The target is an ABM domain-containing protein, and the sequence here may cover just one domain of it. The binding site combines aromatic helical surfaces, a few strands and a stretch of loop.

Target sequence: MKAIISYETPLEQAHFTAKNNEKDMFYKENTEESVEGSLKYDVLDAVGEFKGQPGYIVCNNISVTDEGRPVFENRFKNRAGLIENEPGFQAIRVLRPLSNDTYVILTMWKTEQNFKDWTESRSFENAHKKRPAQAEGQAPAQAHPHAEQQKSIFSRPSFVTTFDVLV

The starting design is an 88-residue minibinder with three helices: SKEELRRMLEEMEKEFRKQFRLQVKIQKQFGFSNEDFRQLFELMKQQYGQQFKLQMRVLVKSDKEFKEMWQEFEEAFDEFKEEEFEKQ

Its first helix lies against the target's F115, W118 and F124, while its second follows the target loop around F154 and P157. All structures here are models, so every effect on binding is a prediction, not a measurement.

## Round 1: Four mutations

Q: What happens with K25Y, I26V, G31M and Q47L together?

A: Predicted affinity falls. Originally, the binder's K25 hydrogen-bonds to the backbone of target T119, and its I26 packs against target N60 and F115. The variant has no reliable pose, and no single mutation can be blamed.

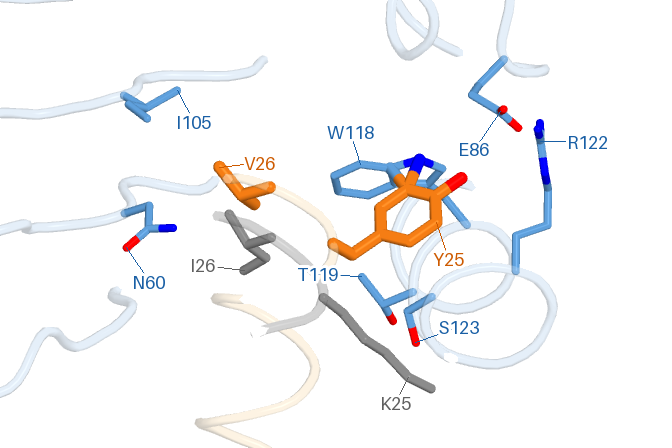
K25Y and I26V near target N60, W118 and T119, with old side chains gray, new ones orange and target residues blue. In every panel, a dashed line is a polar contact in that particular model; the text goes by what most predictions agree on, which may be fewer bonds.

## Round 2: Position 32

Q: What does F32Y do in the loop after the first helix?

A: It is predicted to be harmful. The binder's F32 nestles against target F72, R75 and F154. Tyrosine's hydroxyl may be hard to accommodate in this largely aromatic patch, though the variant's pose is too uncertain to check.

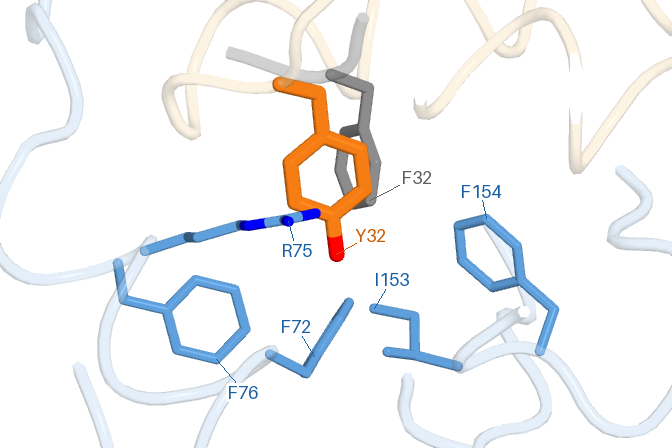
F32Y beside target F72, R75, F76 and F154.

## Round 3: Position 29

Q: How does Q29I fare in the first helix?

A: Predicted affinity holds steady. Glutamine packs against target W118 and F124. Isoleucine keeps W118, trades F124 for I83 and makes a backbone-to-backbone hydrogen bond with target A80. The exchange seems even, and the starting design remains the current lead.

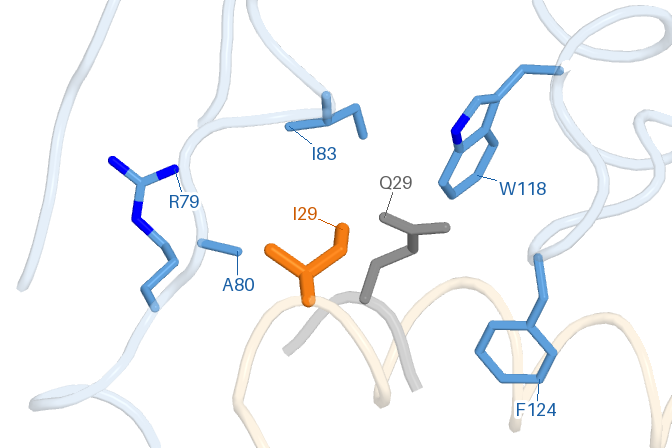
Q29I among target A80, I83, W118 and F124.

## Round 4: Lysine at 29

Q: And Q29K?

A: This is expected to be a stronger binder, and it becomes the current lead. Lysine keeps target W118 and F124, adds T119, and hydrogen-bonds to the backbones of W118 and S121. Its long chain probably suits the aromatic rings while delivering an amine to backbone carbonyls.

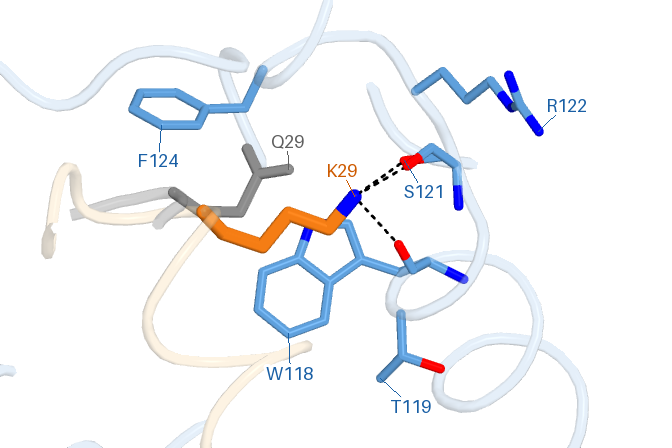
Q29K with target W118, T119, S121 and F124.

## Round 5: Position 28

Q: What about reversing a charge with K28D?

A: The mutation is predicted to be harmless, but no gain. In the current lead, K28 only grazes target E125 and H128, whereas aspartate packs against H128. This part of the first helix appears tolerant. Lysine stays.

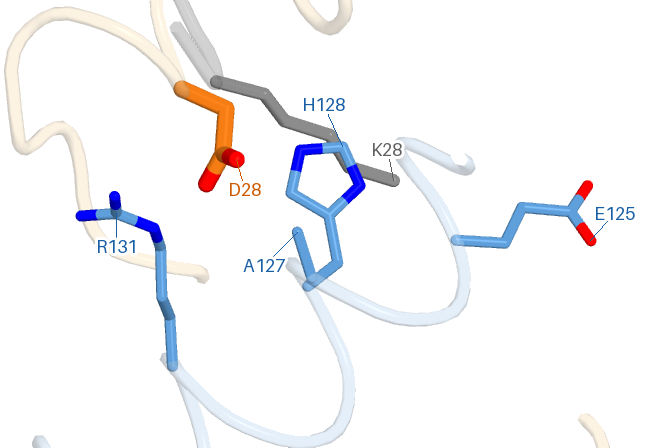
K28D near target E125 and H128.

## Round 6: Position 47

Q: Does Q47D matter in the second helix?

A: Predicted affinity is essentially unchanged, so glutamine stays. Both side chains rest on target P157, a contact that apparently needs neither the extra length nor the amide.

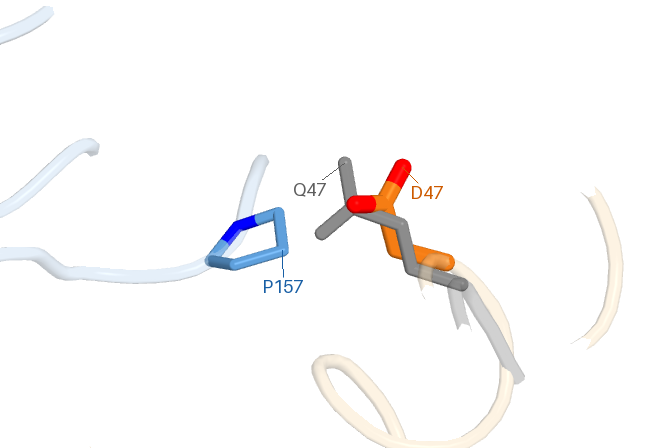
Q47D next to target P157.

## Round 7: Position 22

Q: What follows from L22F in the first helix?

A: The variant is expected to be a weaker binder. Leucine packs against target F115 and V160. A rigid ring may fit this hydrophobic spot less well, but there is no dependable pose to confirm that.

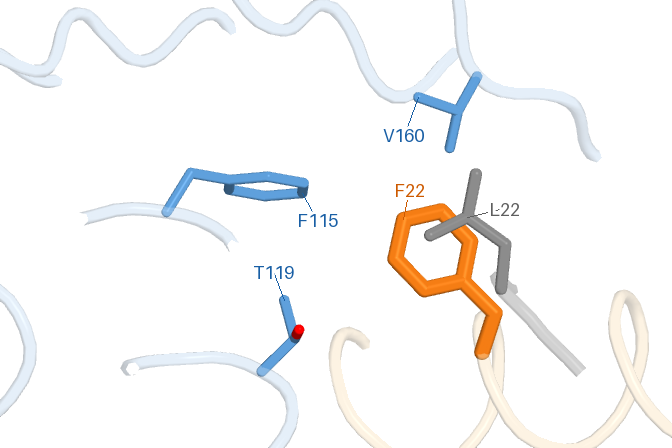
L22F by target F115, T119 and V160.

## Round 8: Position 81

Q: How does K81Y in the third helix play out?

A: Predicted affinity rises, making this the current lead. Neither side chain touches the target steadily. Elsewhere, the binder's I26 gains target V160, and its Q23 switches a hydrogen bond from target N60 to the S158 backbone. Any benefit seems indirect, and the contacts do not settle its cause.

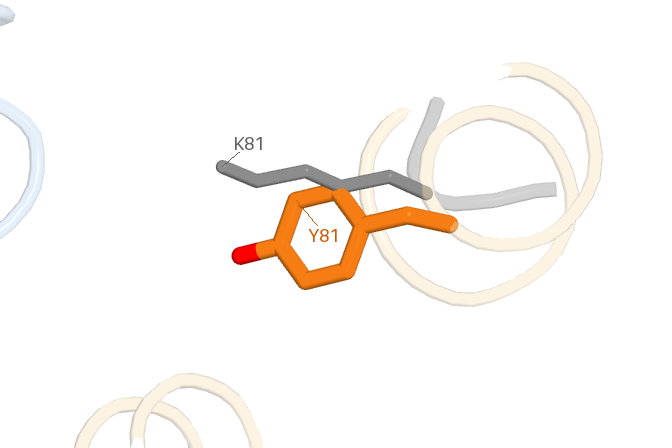
K81Y, with no target residue close enough to draw.

## Round 9: Position 34

Q: What does N34L do in the second helix?

A: It is predicted to be neutral and is not kept. Neither residue makes lasting contact with the target, so the added hydrophobic surface has no evident partner.

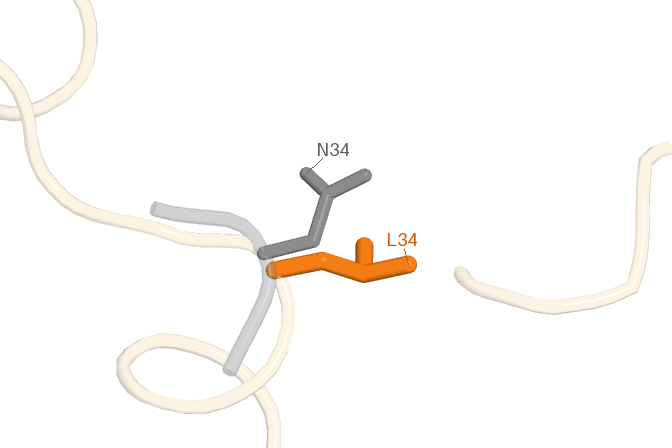
N34L, with no target residue within drawing range.

## Round 10: First helix and loop

Q: What about combining Q23S, K25Y, F32E and S33A?

A: Predicted affinity falls sharply, and no trustworthy pose emerges. In the current lead, Q23 hydrogen-bonds to the target's S158 backbone, K25 forms a salt bridge with target E120, and F32 fills its aromatic patch. Placing a charge in that patch is plausibly costly, but the mutations' effects cannot be separated.

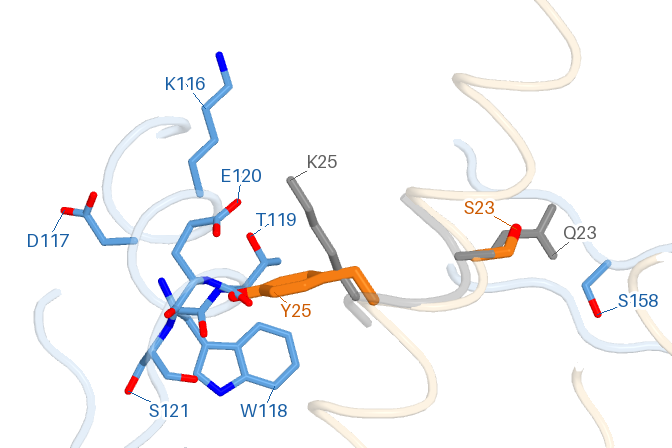
K25Y and Q23S, laid onto the earlier design's pose, near target T119, E120 and S158.

## Round 11: Larger side chains

Q: How do L22W, Q27K, G31Q and L43F fare together?

A: The result is expected to be a much weaker binder, and its pose is uncertain. Beforehand, the binder's Q27 hydrogen-bonds to target N60, and its L43 lies on target F154, R156 and P157. Crowding at 22 would fit the L22F result, though any of the four could contribute.

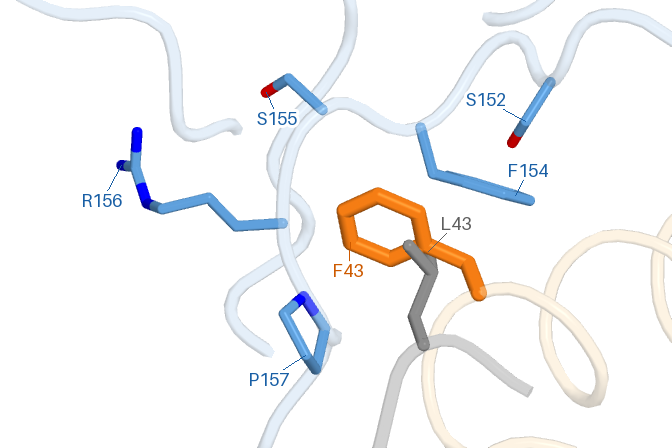
L43F against target F154, R156 and P157.

## Round 12: Position 82

Q: What does E82K do in the third helix?

A: It is predicted to be harmful, although neither residue holds a target contact. Elsewhere, the binder's I26 loses target V160 and its K29 loses target F124, while other contacts form. These shifts offer no clear explanation.

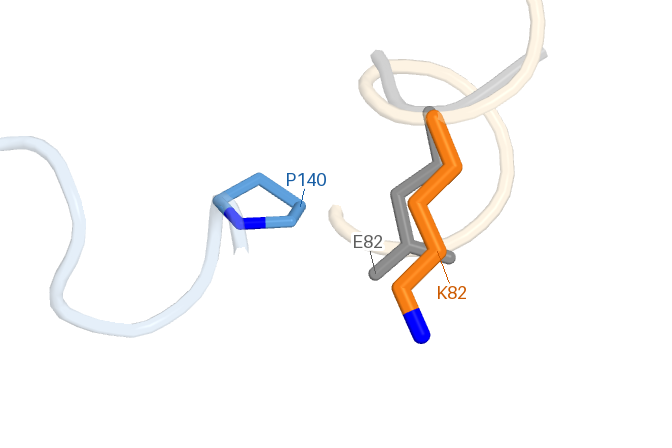
E82K and target P140, with the old binder laid onto the new pose.

## Round 13: Position 42

Q: Does E42D make a difference in the second helix?

A: Predicted affinity stays level, and glutamate is retained. The charge is conserved, and neither side chain engages the target consistently.

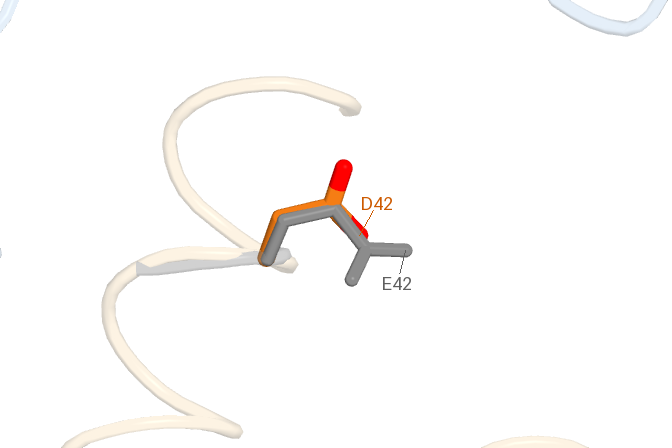
E42D, with no target residue near enough to show.

## Round 14: Across two helices

Q: What comes of Q19L, K29D, E35D and M44L?

A: Predicted affinity drops steeply, and the pose shifts. The binder's D29 gives up lysine's contacts around target W118 for a salt bridge with R79, a hydrogen bond to the L82 backbone and packing on I83. The binder's K25 also loses target E120. An acid cannot donate lysine's hydrogen bonds, which makes K29D a suspect, though it is not tested alone.

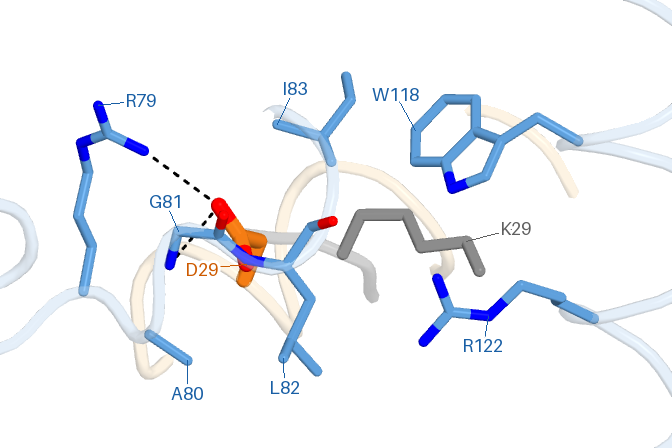
K29D among target R79, L82, I83 and W118.

## Round 15: Alanine at 29

Q: What happens with K29A alone?

A: It is expected to be a weaker binder. Alanine still touches target W118 but loses both backbone hydrogen bonds and the packing on T119 and F124. The pose moves, and the binder's K25 loses its salt bridge. This suggests lysine helps anchor the first helix.

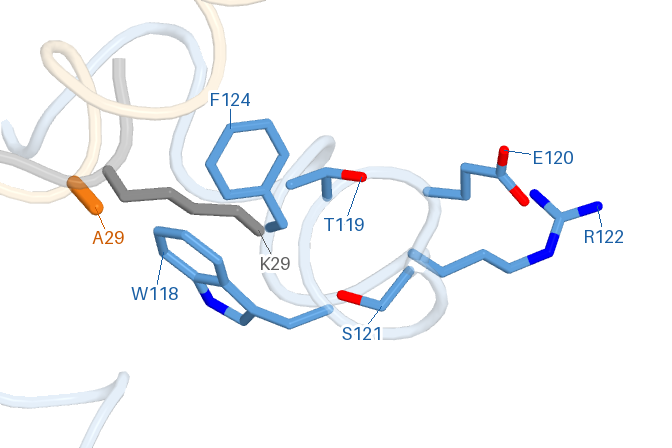
K29A near target W118, T119, S121 and F124.

## Round 16: Two neighboring pairs

Q: How do K28R, K29H, L43V and M44A work together?

A: Predicted affinity rises, and all four enter the current lead. Where K28 only brushed target F124, arginine packs against it and hydrogen-bonds to the T119 backbone. Histidine at 29 keeps target W118 and F124 and the W118 backbone bond, while swapping the bond to S121 for one to S123.

The smaller V43 and A44 preserve their predecessors' contacts, including target P157, and the binder's Q39 gains a hydrogen bond to the target's I153 backbone. The credit belongs to the set.

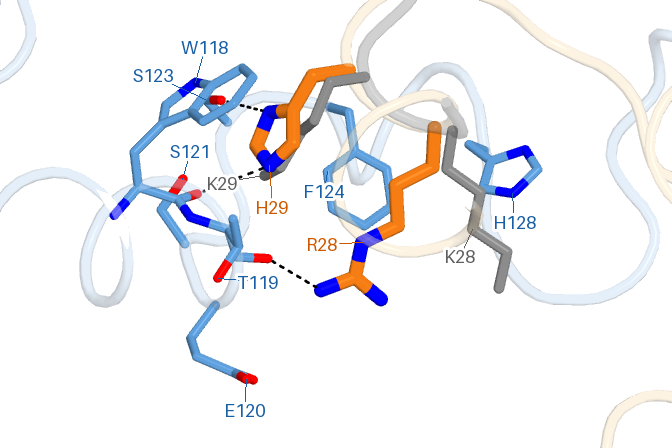
K29H and K28R with target W118, T119, S123 and F124.

## Round 17: Position 36

Q: What does D36E do in the second helix?

A: It is predicted to be helpful and is kept. Both acids form a salt bridge with target R75 and pack against F154. Glutamate's extra reach may improve the geometry, but the unchanged partners leave that unproven.

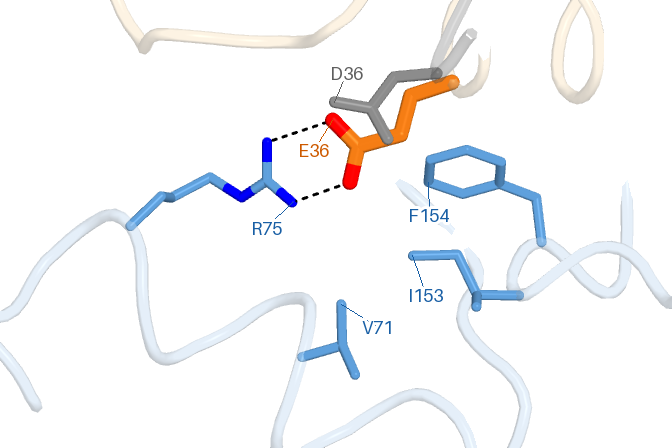
D36E beside target R75 and F154.

## What this target wants

The best design overall carries K28R, K29H, D36E, L43V, M44A and K81Y. It has a confidently modeled interface and is expected to be a much stronger binder than the starting design.

Final sequence: SKEELRRMLEEMEKEFRKQFRLQVKIQRHFGFSNEEFRQLFEVAKQQYGQQFKLQMRVLVKSDKEFKEMWQEFEEAFDEFYEEEFEKQ

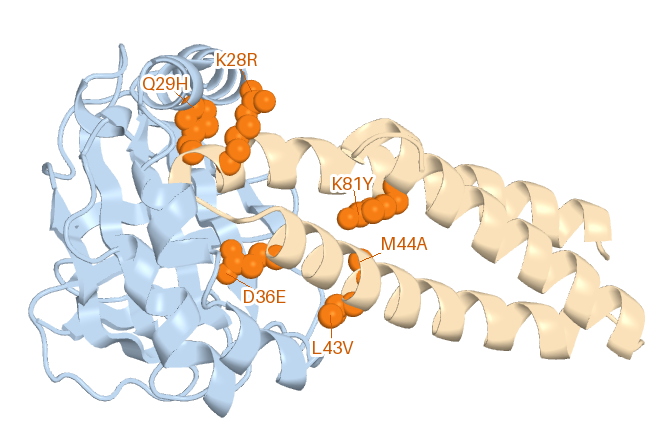
The final complex, with the target pale blue, the binder pale orange and side chains that differ from the start as orange spheres.

The predictions favor a hydrophobic center, with binder L22 and I26 on target F115 and V160, F30 against target F76, I92, I105 and W118, and F32 against target F72, R75 and F154. At binder position 29, they favor a hydrogen-bond donor that also packs on target W118 and F124: lysine, or histidine in the combination that includes R28.

Polar contacts surround that center. Binder K25 pairs with target E120 and E36 with R75, while binder Q23, Q27 and Q39 hydrogen-bond to target S158, N60 and I153, respectively. Along the target's F154 to P157 loop, modest nonpolar side chains suffice at binder positions 40, 43 and 44. Away from the interface, the models prefer tyrosine at binder position 81 and glutamate at 82, for unclear reasons.

The predictions argue against phenylalanine at binder position 22, tyrosine at 32, alanine at 29 and lysine at 82. Acids at 29 or 32 and tyrosine at 25 also warrant caution, though that evidence comes only from combined mutations.